# A nanobody interface with a RelE/ParE family toxin

A surface that mixes exposed aromatic rings with long, charged side chains poses two chemical problems at once: a binder must cover the nonpolar groups while leaving the nearby charges either paired or in water. The site studied here, on a type II toxin-antitoxin system RelE/ParE family toxin from Pseudomonadota, was such a surface. All structures and all judgments of binding below came from computational prediction, not from measurement.

Target sequence: MDSRNGSVCRYSPQAFVNQPQFHPKARAEFENSALFYDGKFPGLGLEFAAEVKTAVAFAYSHPEAGAPVAEDFRRVIVRRFPYWVVYRSQGARIYIIAVAHQRRKPNYWNDRT

Starting nanobody (VHH): QVQLQESGGGLVQPGGSLRLSCAASGDLFGTIDEGWYRQAPGHQRELVAVKISEDLAYYTESVKGRFTISRDNARKMVYLQMNSLKPEDTAVYYCNAEMPNENGNPFDPYKYWGQGTQVTVSS

Structure prediction before any mutation:
Amino acid sequence: MDSRNGSVCRYSPQAFVNQPQFHPKARAEFENSALFYDGKFPGLGLEFAAEVKTAVAFAYSHPEAGAPVAEDFRRVIVRRFPYWVVYRSQGARIYIIAVAHQRRKPNYWNDRT
Amino acid sequence: QVQLQESGGGLVQPGGSLRLSCAASGDLFGTIDEGWYRQAPGHQRELVAVKISEDLAYYTESVKGRFTISRDNARKMVYLQMNSLKPEDTAVYYCNAEMPNENGNPFDPYKYWGQGTQVTVSS
Repeated sequence: MDSRNGSVCRYSPQAFVNQPQFHPKARAEFENSALFYDGKFPGLGLEFAAEVKTAVAFAYSHPEAGAPVAEDFRRVIVRRFPYWVVYRSQGARIYIIAVAHQRRKPNYWNDRT
Repeated sequence: QVQLQESGGGLVQPGGSLRLSCAASGDLFGTIDEGWYRQAPGHQRELVAVKISEDLAYYTESVKGRFTISRDNARKMVYLQMNSLKPEDTAVYYCNAEMPNENGNPFDPYKYWGQGTQVTVSS
């Protein structure tokens, strides 16, 4: 969790295995989407977060398995929820570009580096 | 733009069944949350059922086991099958679609509503 000098978010990236880096807007998307689901039912945000964690762990373990969606970007499906995780390789790790709702404009994250 | 129109309401005796239908239009049917809410006179509108995806649906406790939400993507329809109806189920039922704000702000989700269909359960 890389929030040592700021407010702690209950849906922070430190909850992910191997603590991959998130683009700031991807972190916001993950956190805000989880809060949206919490507003629907208690605990639903935790279920969403768990499925995103699974998708990120899969992308980390198999970075070439995600579907190509741009020059250096790939995506994996978030199970049960209408989301993708968009990422790229960053050396031996991955960099999370977006936690993207499937209704968002295609490739809206293209300028995230 | 999503537009929603309900049908299938009516008067039914306790123990009876109704199926509500919600016709949806727009480019994004099937990728947003669809649900049913209801509102009785003098009460706040309450969630009845929401379908998050093909594999995930939630129901308010008072209707579990009696109501089933379903979706027909080809016909762009959302249904609420209501069985074992009780007088307490009397309300205007609204079809709803919701999604997170595109800017990632969960505090003001986009919400789309139909105009409502009346269900009355009386002996």

Residues are numbered sequentially along each chain, without an antibody numbering scheme. Substitutions always refer to the binder, and each design was built on and compared with the incumbent, the best design up to that point.

## The CDR1 and CDR3 loops

The first design, L28T, replaced a CDR1 leucine that had no steady contact with the target. It scored below the incumbent. No reliable binding pose emerged, so contacts could not explain the result.

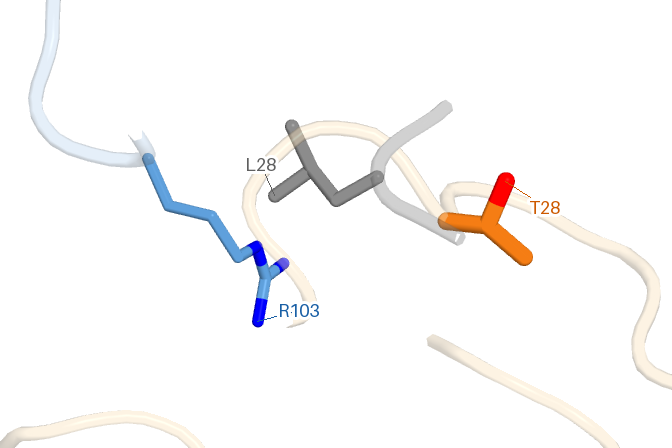
L28T laid onto the earlier pose near target R103, with the old side chain gray, the new one orange and target residues blue. Each close-up shows one of several predicted models, with close polar atoms joined by dashes; the discussion ignores those that don't recur across predictions.

P109M altered a CDR3 proline resting against target F36. Predicted binding was essentially unchanged. Methionine met the same ring, suggesting that either nonpolar side chain could serve.

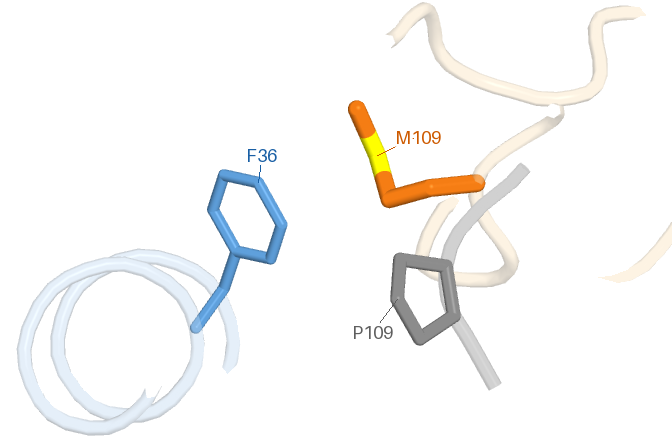
P109M beside target F36.

## CDR2 and the surrounding loops

In CDR2, S53L removed a serine that hydrogen-bonded to the backbone of target R80. This design was a poorer predicted binder. Its placement on the target was uncertain, but leucine has no hydroxyl with which to make that bond.

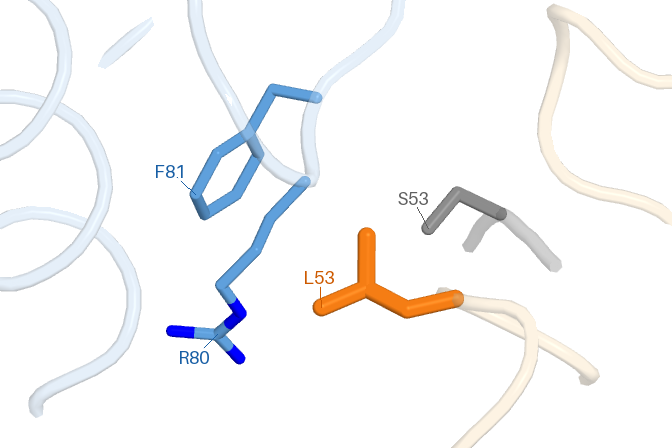
S53L with target R80 and F81.

L56F exchanged a leucine lying against target F81 for an aromatic residue. The modelled interface improved, and this design became the incumbent. The ring reached target L44 and R80 as well as F81, probably covering more surface than leucine had.

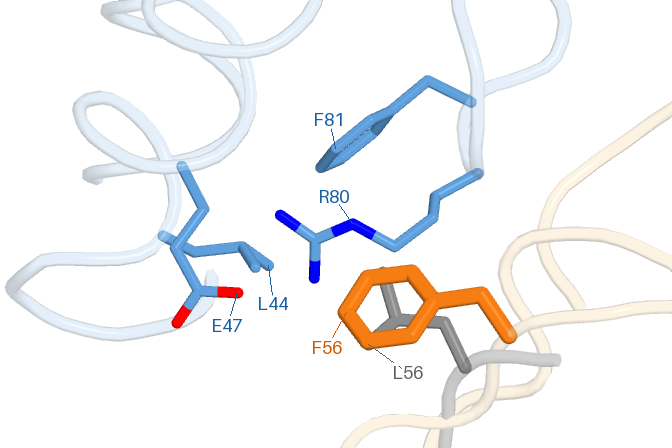
L56F among target L44, E47, R80 and F81.

D27R+L28F+F56H+G104Q changed that ring, along with L28, which now lay against target R103, and D27 and G104, which had no steady contacts. The combination brought a predicted loss. H56 hydrogen-bonded to and leaned on target R80 but left L44 and F81. R27 found no partner, while F28 and Q104 only grazed target R103 and R104, respectively. Despite added contacts from binder V50 and Y58, reduced nonpolar coverage may have mattered, though no one substitution could be blamed.

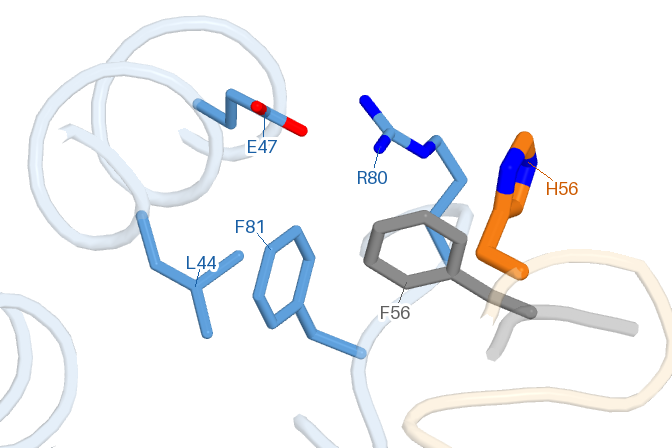
F56H with target L44, E47, R80 and F81.

G104A added a methyl group to the CDR3 glycine, which lacked any lasting target contact. The design scored above the incumbent and replaced it. Alanine made no steady contact either, so the cause was unclear; it may have restricted the loop's flexibility.

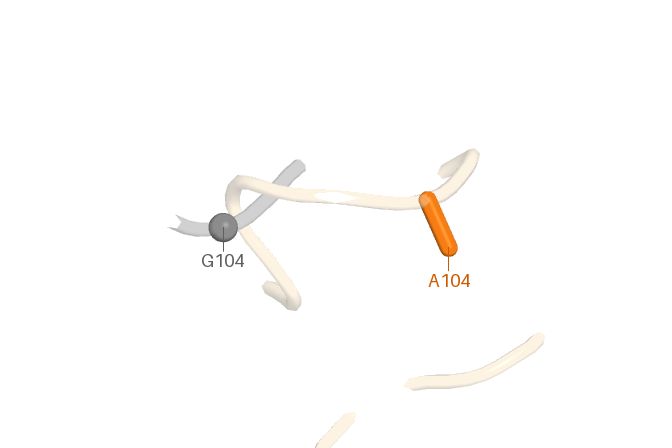
G104A, with the old binder laid onto the new pose and no target residue close enough to draw.

Y58K replaced a CDR2 tyrosine that covered target F41 and L44. The predicted gain was large, and lysine was carried forward. It kept both contacts and formed a salt bridge with target E47, while binder I52 also reached L44. Lysine probably suited this boundary because its hydrocarbon stem could lie on nonpolar residues while its charged tip met the carboxylate.

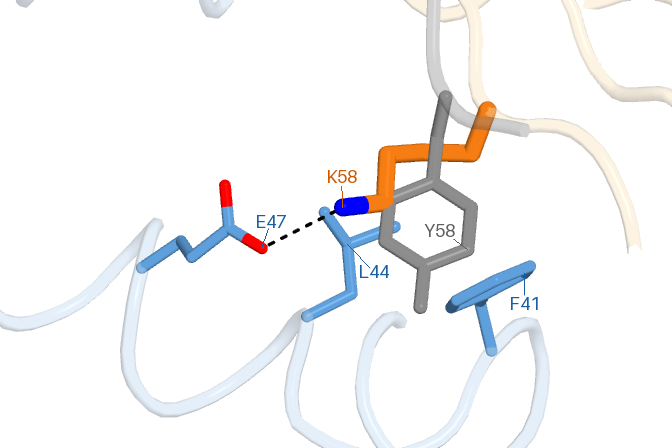
Y58K with target F41, L44 and E47.

I52V shortened the isoleucine touching target Y37, L44 and F81. The modelled interface deteriorated. Valine retained only F81, and binder D33 stopped packing against target K40. One carbon fewer apparently left this hydrophobic patch underfilled.

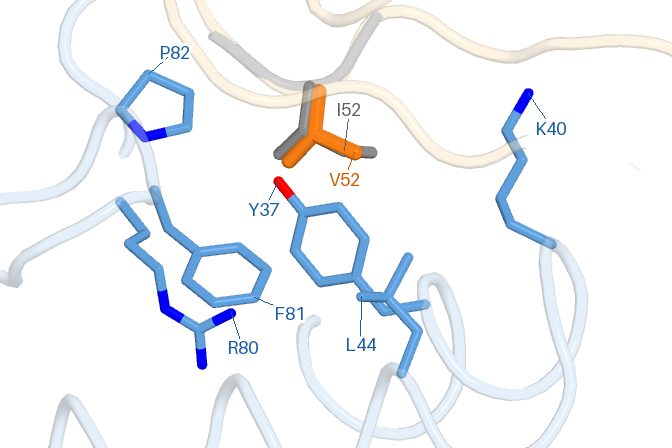
I52V among target Y37, K40, L44, R80, F81 and P82.

## The target's helix and basic loop

F107W enlarged a CDR3 ring in contact with target F36, H101 and R104. The design scored about level with the incumbent and was not retained. Tryptophan lay along the target helix at E29, N32, S33 and F36, apparently trading one surface for another of similar value.

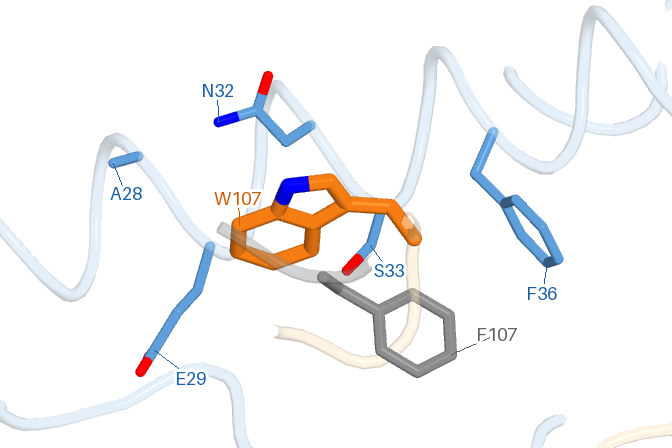
F107W with target A28, E29, N32, S33 and F36, the old binder laid onto the new pose.

N101W placed a bulky residue where asparagine had only brushed target R104. A predicted loss followed. Tryptophan contacted target H101, R103 and R104, and binder P100 and P106 gained helix contacts. However, the salt bridge from binder D33 to target K40 disappeared, as did packing by binder I32 and F107. The new contacts seemed to come at the expense of more useful ones.

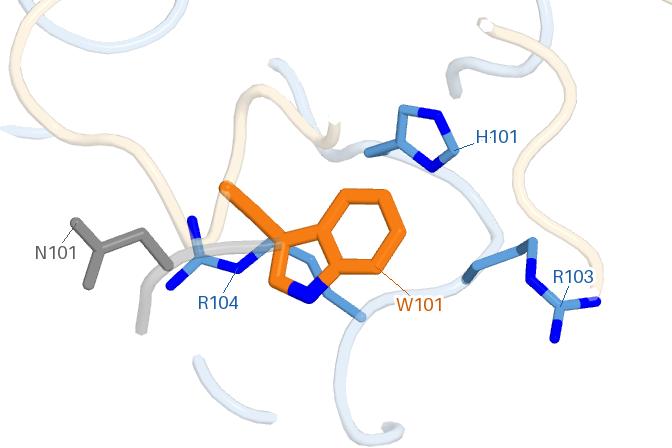
N101W with target H101, R103 and R104, the old binder laid onto the new pose.

E102R reversed the charge of a glutamate that lay against target R104 and K105, forming a salt bridge with the former and a hydrogen bond to the latter's backbone. The result was a poorer predicted binder. Arginine made only glancing contact with target R103 and R104, consistent with repulsion from this basic loop.

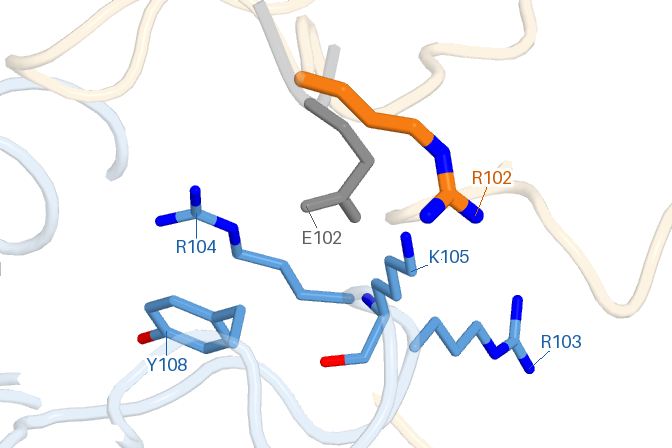
E102R with target R103, R104, K105 and Y108.

F29I changed a CDR1 phenylalanine that rested on target R103 and hydrogen-bonded to it through its own backbone. This design fell below the incumbent in predicted binding. The pose shifted and isoleucine had no steady partner; binder T31 and P100 gained contacts, but I32 lost target H101. The ring may have helped position CDR1.

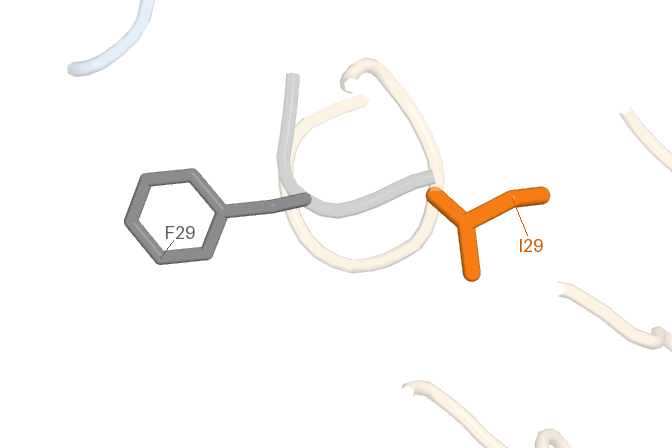
F29I, with the old binder laid onto the new pose and no target residue close enough to draw.

P106V replaced a CDR3 proline lying against target A28 and N32. Predicted binding held steady, and proline stayed. Valine touched target H101 and R104 instead, suggesting that a small nonpolar residue could find comparable contacts on either surface.

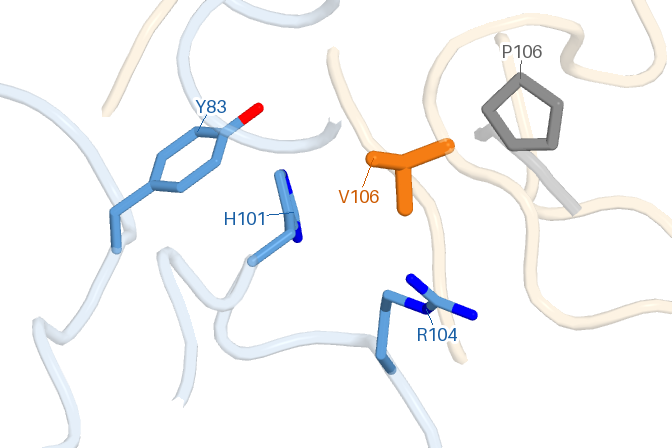
P106V with target Y83, H101 and R104, the old binder laid onto the new pose.

## Around target R80 and F36

F56N+E98D+P100F+F107L spanned two loops. Beforehand, F56 had covered target L44, R80 and F81; E98 had touched target F36 and paired with K40; P100 had met target R103; and F107 had contacted target F36, H101 and R104. The design was a better predicted binder and became the incumbent with all four substitutions.

N56 lay against target R80 and hydrogen-bonded to both its backbone and side chain, while D98 preserved the glutamate's interactions. F100 took over target H101 and R104, and L107 settled on target N32, L35 and F36. The backbones of binder G30 and T31 gained hydrogen bonds to target R103, although I32, D33 and P109 each lost some packing. The new polar contacts may have outweighed those losses, but credit could not be divided among the substitutions.

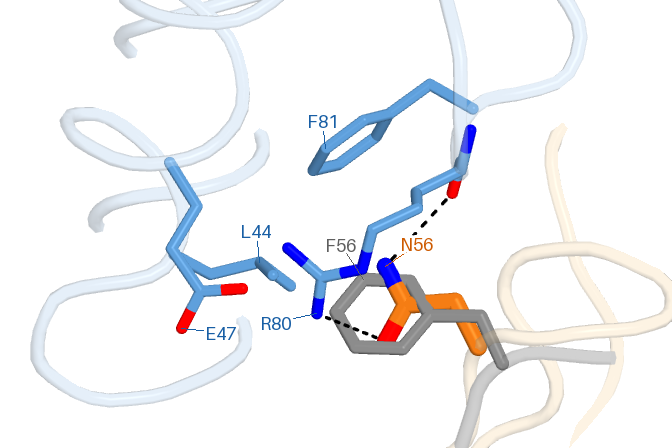
F56N with target L44, E47, R80 and F81.

P106E introduced a charge at the proline, now resting on target N32 and F36. The modelled interface deteriorated. Glutamate formed a salt bridge with target R104 but left the helix, and binder T31, D33 and S53 each lost an interaction. Since valine had been tolerated earlier, the longer, charged side chain was a likelier cause than removal of proline itself.

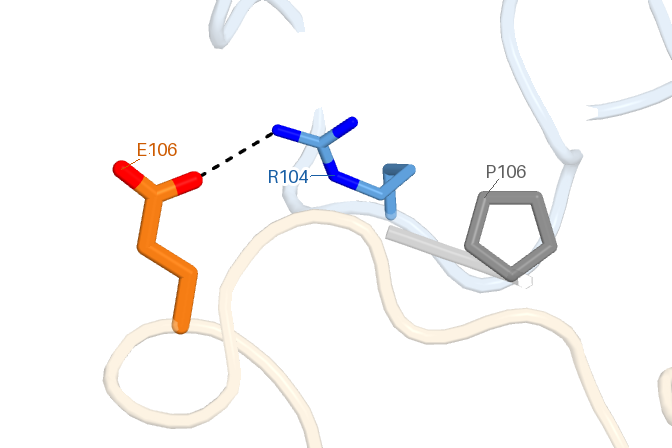
P106E with target R104, the old binder laid onto the new pose.

N56V removed the amide that lay against target R80 and hydrogen-bonded to it. This design scored far below the incumbent. Valine touched target R80 and F81 without those bonds, and CDR1 lost hydrogen bonds to target R103 and packing on F36, although CDR3 gained contacts with the basic loop. Valine probably offered neither asparagine's polar fit nor phenylalanine's reach.

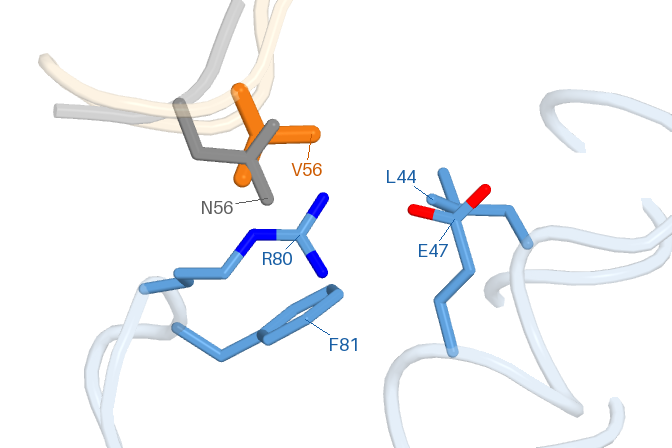
N56V with target L44, E47, R80 and F81.

S53L was tested again in this background, where serine touched target F81 as well as bonding to the R80 backbone. It again produced a predicted loss. Leucine contacted target R80, F81 and P82, but the hydrogen bond was gone and binder D98 lost target F36. Extra nonpolar contact apparently could not replace the hydroxyl.

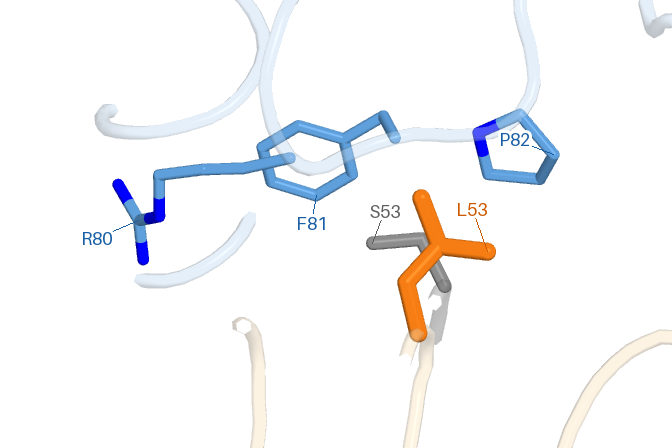
S53L with target R80, F81 and P82.

## What the target wants from a binder

The best design overall carried L56N+Y58K+E98D+P100F+G104A+F107L relative to the start. It was a far better predicted binder, with a confidently modelled interface.

Final sequence: QVQLQESGGGLVQPGGSLRLSCAASGDLFGTIDEGWYRQAPGHQRELVAVKISEDNAKYTESVKGRFTISRDNARKMVYLQMNSLKPEDTAVYYCNADMFNENANPLDPYKYWGQGTQVTVSS

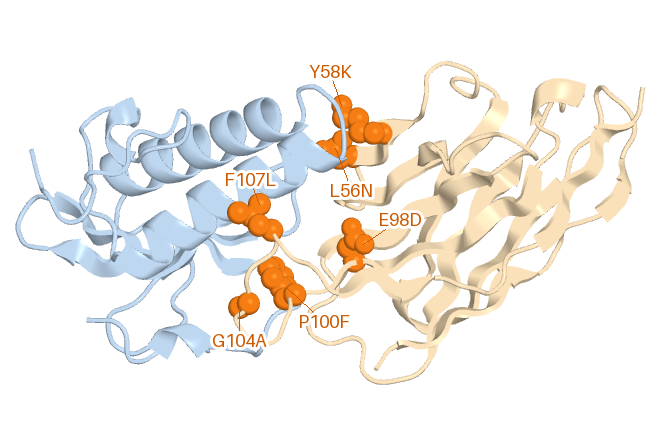
The final complex, with the target pale blue, the binder pale orange and side chains differing from the start shown as orange spheres.

The predictions favored a filled hydrophobic patch with precise polar contacts at its rim. Binder I52 supplied the bulk for target Y37, L44 and F81, while K58 covered target F41 and L44 and paired with E47. Target R80 was best served by small hydrogen-bonding side chains at binder positions 53 and 56, although phenylalanine at 56 had also improved on leucine.

Elsewhere, the favored design paired binder D33 and D98 with target K40, and binder E34 with target R103, which the CDR1 backbone also held. Nonpolar residues at binder positions 32, 106 and 107 covered target F36, and F100 met target H101 and R104. The predictions also preferred keeping binder L28, F29 and E102, with alanine at 104. They argued against valine at 52 or 56, leucine at 53, tryptophan at 101, positive charge at 102 and glutamate at 106, and more generally against new contacts that displaced existing hydrogen bonds or salt bridges.